The site on ribosomal silencing factor RsfS from Eubacteriaceae posed a problem of mixed chemistry. An antibody Fv had to cover aromatic and aliphatic side chains while accommodating the carboxylates beside them, which are costly to remove from water without a polar partner. The complexes were modelled, so both the structures and the binding outcomes here are predictions rather than measurements.

Target sequence: MIIINPEEFVKKVEGWIEDKSGIDIQSINITELSSIANYFVIASGSSDRQVKAIADNIEHEAKLLEIFPKGIEGQREGRWILLDFYDVIIHIFHEEERGLYNLEELWKDGIVSR

Starting Fv: VH: QVQLQESGPGLVKPSETLSLTCTVSGFSSTLQIVHWVRQAPGKGLEWLGVILYGAGTKYNTPFTSRLTISVDTSKNQFSLKLSSVTAADTAVYYCARDDLTVLLHWGQGTLVTVSS VL: EIVLTQSPDFQSVTPKEKVTITCRASQSVYSTLHWYQQKPDQSPKLLIKHASTLESGIPSRFSGSGSGTDFTLTINSLEAEDAATYYCQQTNNAKLTFGQGTKLEIK

Folding the sequences together gives this model.
Amino acid sequence: MIIINPEEFVKKVEGWIEDKSGIDIQSINITELSSIANYFVIASGSSDRQVKAIADNIEHEAKLLEIFPKGIEGQREGRWILLDFYDVIIHIFHEEERGLYNLEELWKDGIVSR
Amino acid sequence: QVQLQESGPGLVKPSETLSLTCTVSGFSSTLQIVHWVRQAPGKGLEWLGVILYGAGTKYNTPFTSRLTISVDTSKNQFSLKLSSVTAADTAVYYCARDDLTVLLHWGQGTLVTVSS
Amino acid sequence: EIVLTQSPDFQSVTPKEKVTITCRASQSVYSTLHWYQQKPDQSPKLLIKHASTLESGIPSRFSGSGSGTDFTLTINSLEAEDAATYYCQQTNNAKLTFGQGTKLEIK
């Protein structure tokens, strides 16, 4: 098993999203704001197919590092896919859905500069 | 399957606080997103607010000063408190779960009457 | 705030007729508009998601169309059980809004 800290995993995830042309990538440190995880990673795709492709790539690349998600939700629809990697929760939105909850605004104090 | 159940007192006196709970069962998800919606007798649906479990809340503008939505994770219970109620707050109150973009699962609703 | 305006507010209809209900948004919601049915003393029930996708278990006589600001719910052959109030609802942003509703009654 490859052991990677959450911050290093976030950076890999951002790269995997970029590899599939994901846009508006935002990572948020929520360690002090919520008990659900340490980080959110939020990104968008321009179509349901691209959203699915981004999520599939994250799952695939993480598997090569022997990192497996606790769960994945929303894959069938491709409007909002949630990948739960325990300390890191990844949100891939269709761009039309990105503003639904404006997740980055809710925790703006935790936004990680790139 | 996912089930939501609202509970609380059916009668609340004016100027007091309306307090309801919503118990969510049958689904284990990382991010529970629960909305509260009400409907005055003979009127349309009015969105009150949302809580994203482990994240944050957002309230409809008219309610920002009176409304609190919270969660007790140990009981899988979501709570609504609406302070300083008047007769205009008489309604059926629903909780509904967001299934990543749509409100698919709704509770049965509970009528709250604000009356002396 | 995105205001959704439905038309008509009320319609008395005969079984087997085609019924069309419209929803107009005050600004573009792209395809993030959904339709719910509410029968008396019941909670709302999702019919159509993302403008045109039929929810599982919903009869095929229901259909949705539109994008941007103008949306339509169609019932191709009304049945007596379709007497209900219908709401459109947008999820373009977190301040969710519903249309004012369209009540269908059977003549």
């Amino acid at each position: 098993m490859i052991i990677i800290n959450p911050e290093e995993f976030v950076k890999k995830v951002e790269g995997w999203i970029e590899d599939k042309s994901g846009i508006d990538i935002q990572s948020i440190n929520i360690t002090e704001l919520s008990s659900i995880a340490n980080y959110f990673v939020i990104a968008s795709g321009s179509s349901d197919r691209q959203v699915k492709a981004i999520a599939d790539n994250i799952e695939h690349e993480a598997k090569l590092l022997e990192i497996f998600p606790k769960g994945i939700e929303g894959q069938r629809e491709g409007r909002w896919i949630l990948l739960d990697f325990y300390d890191v929760i990844i949100h891939i939105f269709h761009e039309e859905e990105r503003g639904l909850y404006n997740l980055e605004e809710l925790w703006k104090d935790g936004i990680v500069s790139r | 399957q996912v089930q939501l159940q609202e509970s609380g007192p059916g009668l609340v006196k004016p100027s007091e606080t309306l307090s309801l709970t919503c118990t969510v069962s049958g689904f284990s998800s990382t991010l529970q997103i629960v909305h509260w919606v009400r409907q005055a007798p003979g009127k349309g649906l009015e969105w009150l607010g949302v809580i994203l479990y482990g994240a944050g809340t957002k309230y409809n503008t008219p309610f920002t000063s009176r409304l609190t939505i919270s969660v007790d994770t140990s009981k899988n219970q979501f709570s609504l408190k609406l302070s300083s109620v008047t007769a205009a707050d008489t309604a059926v109150y629903y909780c509904a779960r967001d299934d990543l973009t749509v409100l698919l699962h709704w509770g049965q609703g509970t009528l709250v009457t604000v009356s002396s | 705030e995105i205001v959704l305006t439905q038309s008509p507010d009320f319609q008395s209809v005969t079984p087997k007729e085609k019924v069309t209900i419209t929803c107009r948004a005050s600004q573009s919601v792209y395809s993030t508009l959904h339709w719910y049915q509410q029968k008396p003393d019941q909670s709302p029930k999702l019919l159509i998601k993302h403008a045109s996708t039929l929810e599982s278990g919903i009869p095929s006589r229901f259909s949705g169309s539109g994008s941007g600001t103008d949306f339509t719910l169609t019932i191709n052959s009304l049945e007596a059980e379709d007497a209900a109030t219908y709401y459109c609802q947008q999820t373009n942003n977190a301040k969710l809004t519903f249309g004012q509703g369209t009540k269908l009654e059977i003549k």

Binder residues are marked HC (heavy chain) or LC (light chain), and unmarked residues belong to the target. Numbering is sequential along each chain and follows no antibody scheme. The parent sequence means the best design at each point.

## Variant 1: HC 56 and LC 50

With HC G56->V and LC H50->E, the binder was predicted to grip the target worse. In CDR-L2, LC H50 had rested against R79 and hydrogen-bonded to E97. The glutamate formed a salt bridge with R79 but brought a negative charge close to E97. That repulsion may have outweighed the new packing of HC V56 against L106 and W107, although neither replacement was tested alone.

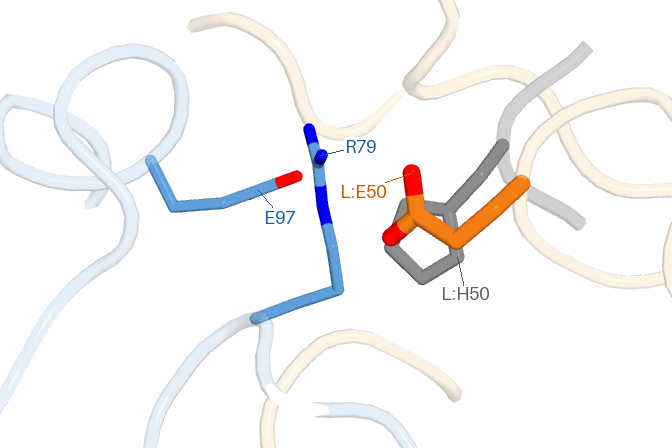
LC H50->E beside R79 and E97, with the old side chain gray, the new one orange and target residues blue. In every panel, a dashed line is a polar contact in that particular model; the text counts only contacts that most of the models share.

## Variant 2: LC 30, 92 and 95

LC Y30->R, LC N92->Y and LC K95->P yielded a binder expected to grip more firmly than the parent sequence. The CDR-L1 tyrosine had only lain against E96, whereas arginine kept that contact and formed salt bridges with E95 and E96 on the target's acidic helix. In CDR-L3, LC 92 stayed at the fringe of the interface, and LC 95 had no steady contact before or after. Charge pairing was the likeliest explanation, though it was not isolated. All three replacements were carried forward.

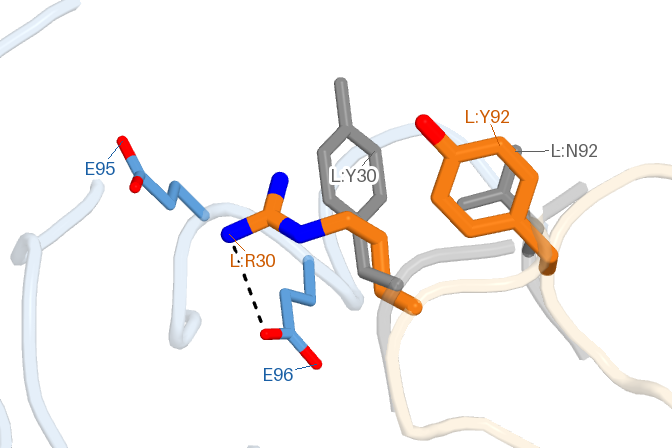
LC Y30->R and LC N92->Y, shown with E95 and E96.

## Variant 3: HC 33

The HC I33->L variant's predicted grip was looser than before. Both isomers packed against W80 and Y101 from CDR-H1, so the contacts did not explain the loss. The beta branch of isoleucine may have fitted these rings better.

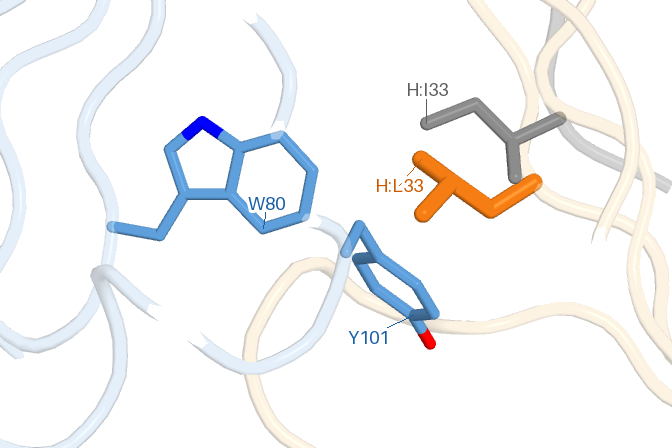
HC I33->L next to W80 and Y101.

## Variant 4: HC 101

With HC T101->R, the computed grip was far worse. The CDR-H3 threonine had nestled against W80 and E97. The variant could not be modelled with confidence, leaving its contacts unknown. Despite the nearby acid, there may have been too little room for arginine.

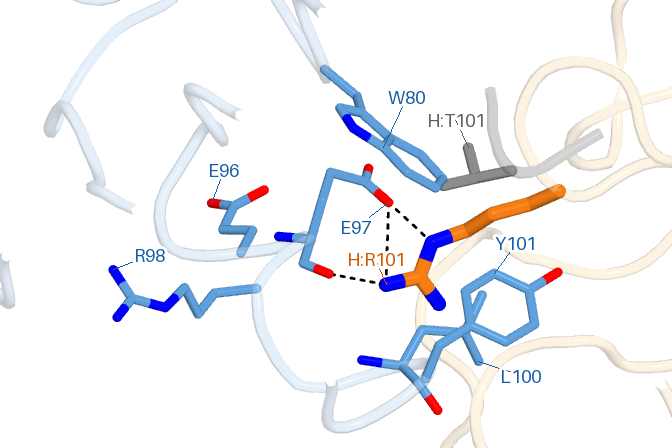
HC T101->R, with target residues including W80, E97 and Y101.

## Variant 5: HC 58

HC K58->L yielded a binder predicted to hold about as firmly as the parent sequence. The CDR-H2 lysine had touched Y101 and L106, while leucine reached only Y101. Elsewhere, HC T30 lost contacts with E73, L82 and D84 as HC L31 gained I36 and I89. The positive charge appeared dispensable, but the replacement was not kept.

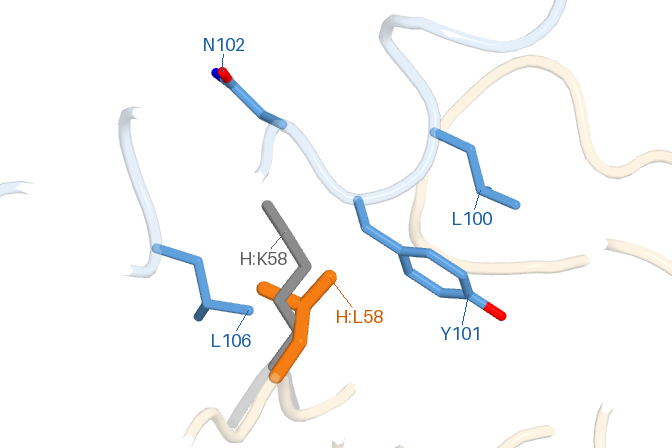
HC K58->L near L100, Y101, N102 and L106.

## Variant 6: HC 52, HC 101 and LC 91

With HC L52->F, HC T101->G and LC T91->I together, the modelled grip was looser than before. Phenylalanine extended the CDR-H2 contact from Y101 to L103, L106 and W107, and LC 91 remained against L100. Glycine, however, gave up most of the packing on W80 and E97, and HC L31 also left W80. Uncovering that tryptophan could have contributed, but the loss could not be assigned to one replacement.

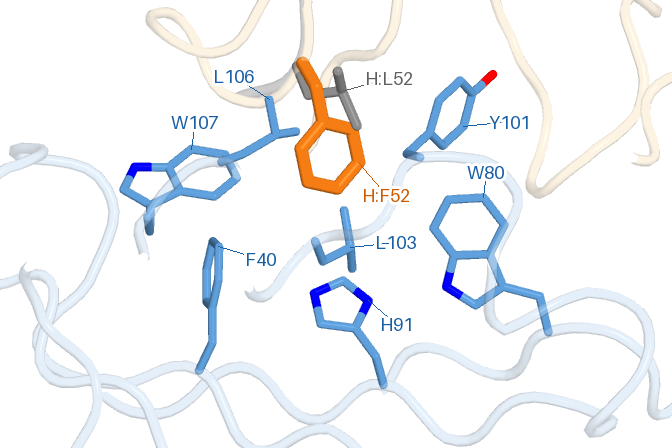
HC L52->F among target residues including Y101, L103, L106 and W107.

## Variant 7: HC 53

With HC Y53->S, the binder was expected to grip about the same. The CDR-H2 tyrosine had leaned on I36, which serine only grazed, and LC T91 lost its contact with L100. The ring seemed to contribute little. The parent sequence stayed unchanged.

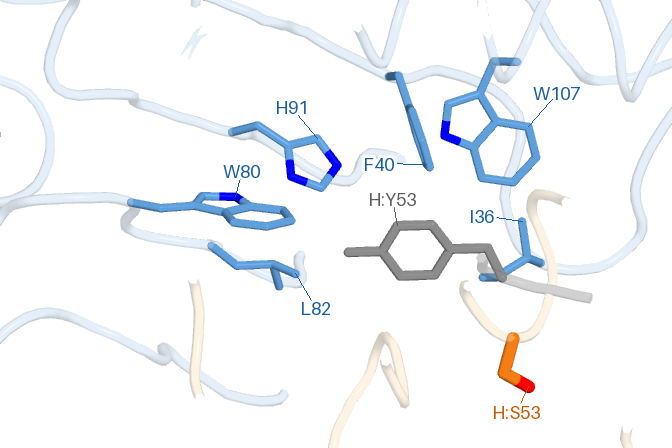
HC Y53->S, with I36, F40 and neighbouring target residues.

## Variant 8: HC 33, LC 31 and LC 93

HC I33->M, LC S31->K and LC N93->L yielded a binder predicted to grip far less firmly than the parent sequence. Methionine retained W80 but lost Y101. In CDR-L1, LC S31 had hydrogen-bonded to R79 and E96, whereas lysine merely brushed E96. LC 93 remained peripheral, and HC T30 lost several contacts. The lost packing and hydrogen bonds may both have mattered, and adding positive charge near the acidic helix did not rescue the combination.

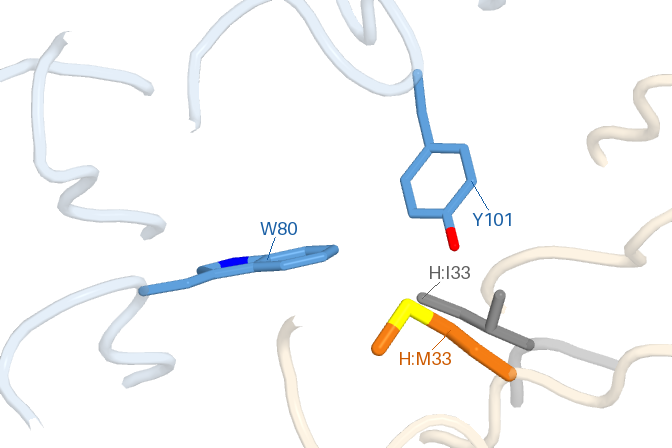
HC I33->M alongside W80 and Y101.

## Variant 9: HC 30

The HC T30->V variant's computed grip was about as tight as before. This CDR-H1 threonine had packed against the strand residues L82, D84 and I89, with a hydrogen bond to D84 and a backbone hydrogen bond to E73. Valine, nearly identical in shape, preserved the packing without either bond, suggesting that shape mattered more than the hydroxyl. Threonine was retained.

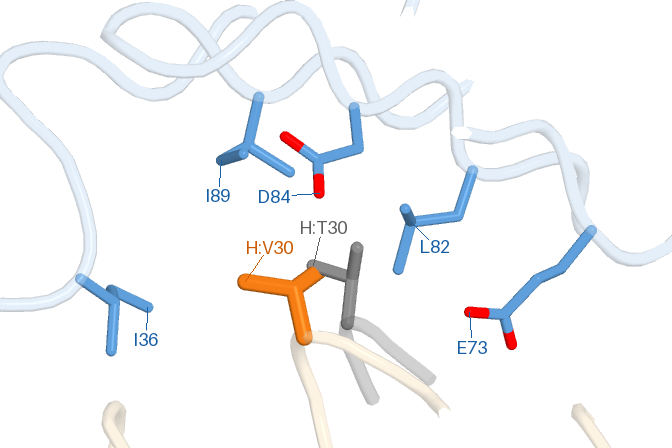
HC T30->V with I36, E73, L82, D84 and I89.

## Variant 10: HC 30 again

With HC T30->S, the binder was predicted to grip worse. Serine kept the hydrogen bond to D84 but lost the strand packing and the bond to E73, while HC L31 came away from W80. Set beside the valine result, this suggested that threonine's methyl group was worth more here than its hydroxyl.

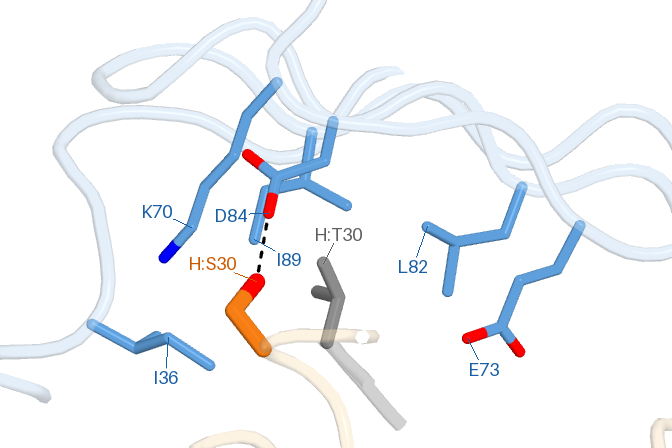
HC T30->S, with target residues including E73, L82, D84 and I89.

## Variant 11: HC 52

HC L52->F alone yielded a binder with a weaker modelled hold than the parent sequence. Leucine had packed against Y101, and the ring additionally reached L103 and L106. Meanwhile, HC T30 exchanged its contacts with E73, L82 and D84 for a hydrogen bond to K70, and HC R97 paired with E73. The bulkier residue may have shifted the heavy chain, gaining local contacts at the expense of the overall fit.

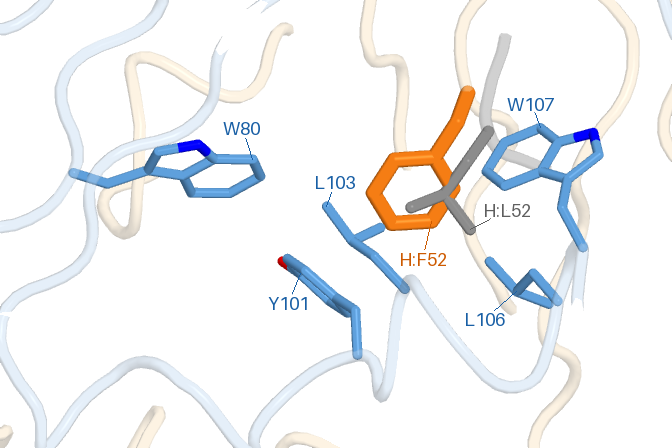
HC L52->F with W80, Y101, L103, L106 and W107.

## Variant 12: HC 52 and 56

For the variant carrying HC L52->I and HC G56->Y, the predicted grip was essentially no tighter or looser than before. Isoleucine kept Y101 and added L106, and tyrosine settled against L106, which glycine had scarcely reached. HC T30 lost hydrogen bonds and its contact with L82, while HC D99 approached the like-charged E73. Gains and losses may have cancelled, and neither replacement was kept.

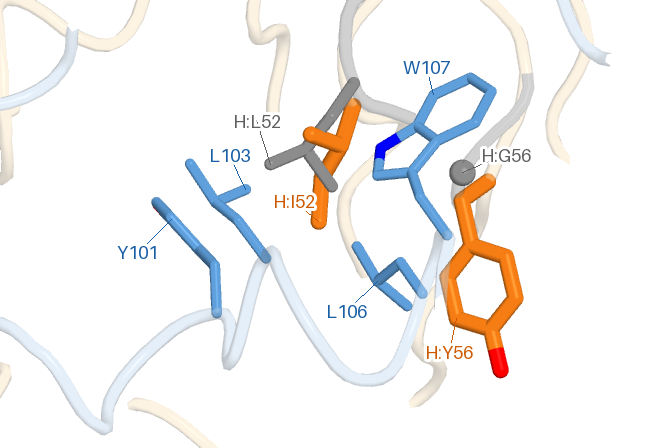
HC L52->I and HC G56->Y near Y101, L103, L106 and W107.

## Variant 13: HC 55

With HC A55->I, the binder was computed to grip better. Alanine in CDR-H2 had touched only W107, whereas isoleucine reached across F40, L103, L106 and W107. Burying more of this hydrophobic patch probably explained the gain, even though LC T91 lost contact with L100. This variant became the parent sequence.

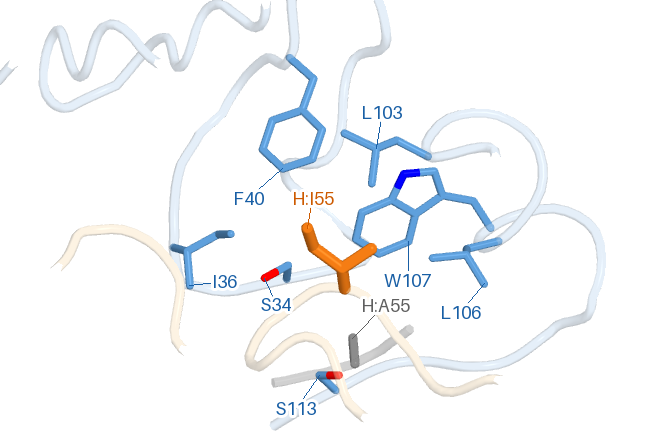
HC A55->I among target residues including F40, L103, L106 and W107.

## Variant 14: HC 50 and 58

HC V50->L and HC K58->F yielded a binder expected to grip less firmly than the new parent sequence. Both positions kept their partners, Y101 for HC 50 and both Y101 and L106 for HC 58. However, HC H35 lost its hydrogen bond and packing with Y101, and LC T32 left E96. Extra bulk from either replacement may have disturbed the pocket around Y101.

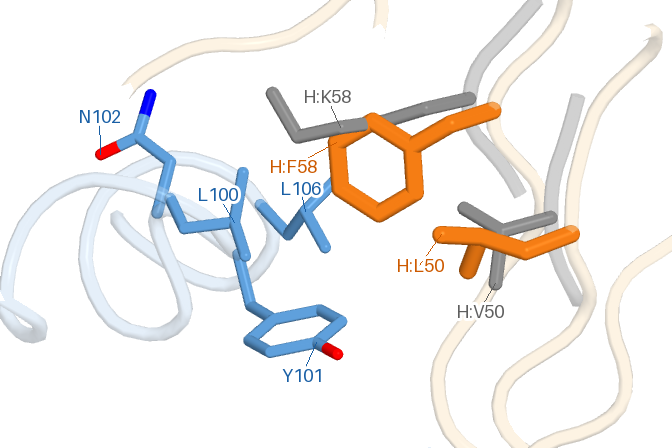
HC V50->L and HC K58->F beside L100, Y101, N102 and L106.

## Variant 15: HC 53 and 58

With HC Y53->S and HC K58->I, the variant's predicted grip was tighter than before. Serine again gave up most of the contact with I36. Isoleucine kept lysine's contacts with Y101 and L106 and added I111 and S113 in the target's C-terminal tail. Since the serine had been neutral in an earlier parent sequence, this added packing was the likelier cause, though isoleucine was never tested alone. Neither leucine nor phenylalanine at HC 58 had reached the tail. Both replacements were kept.

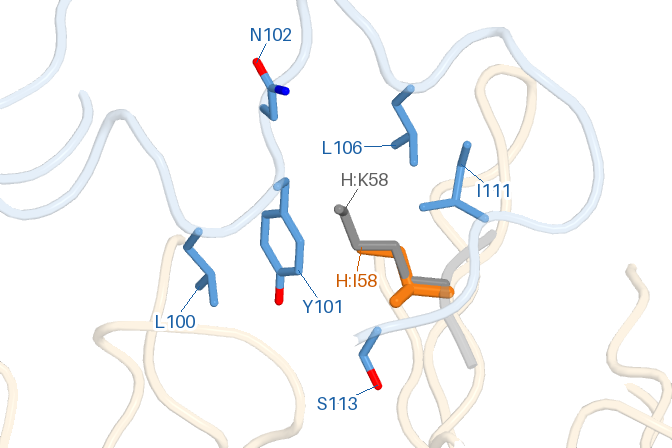
HC K58->I, with target residues including Y101, L106, I111 and S113.

## The resulting design and the site's preferences

Variant 15 was the best overall and was predicted to bind far better than the start. It carried HC Y53->S, HC A55->I, HC K58->I, LC Y30->R, LC N92->Y and LC K95->P. Its confidently modelled interface included backbone hydrogen bonds from HC T57 and HC Y59 to the target's tail.

Final Fv: VH: QVQLQESGPGLVKPSETLSLTCTVSGFSSTLQIVHWVRQAPGKGLEWLGVILSGIGTIYNTPFTSRLTISVDTSKNQFSLKLSSVTAADTAVYYCARDDLTVLLHWGQGTLVTVSS VL: EIVLTQSPDFQSVTPKEKVTITCRASQSVRSTLHWYQQKPDQSPKLLIKHASTLESGIPSRFSGSGSGTDFTLTINSLEAEDAATYYCQQTYNAPLTFGQGTKLEIK

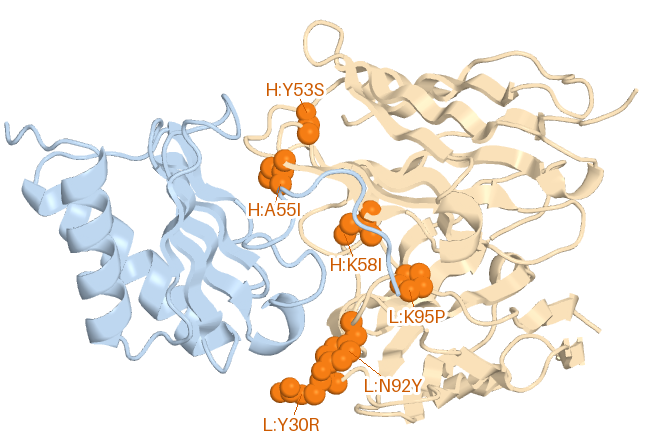
The final complex, with the target pale blue, the binder pale orange and side chains that differ from the start as orange spheres.

The predictions favored a closely fitted core around W80 and Y101, formed by HC I33, HC H35, HC V50, an aliphatic residue at HC 52 and the compact HC T101. Beside it, they favored isoleucine at HC 55 for the patch around W107 and, probably, at HC 58 for the tail. HC 30 did best with a beta-branched side chain, either threonine or valine, while HC 53 needed no ring. At the charged edge, the preferred designs paired LC R30 with E95 and E96 and kept the hydrogen bonds of LC S31 and LC H50.

The predictions argued against arginine at HC 101, phenylalanine at HC 52, leucine at HC 33 and serine at HC 30. Less directly, the combined variants cautioned against crowding Y101, placing an acid near E97 or giving LC 31 a long side chain.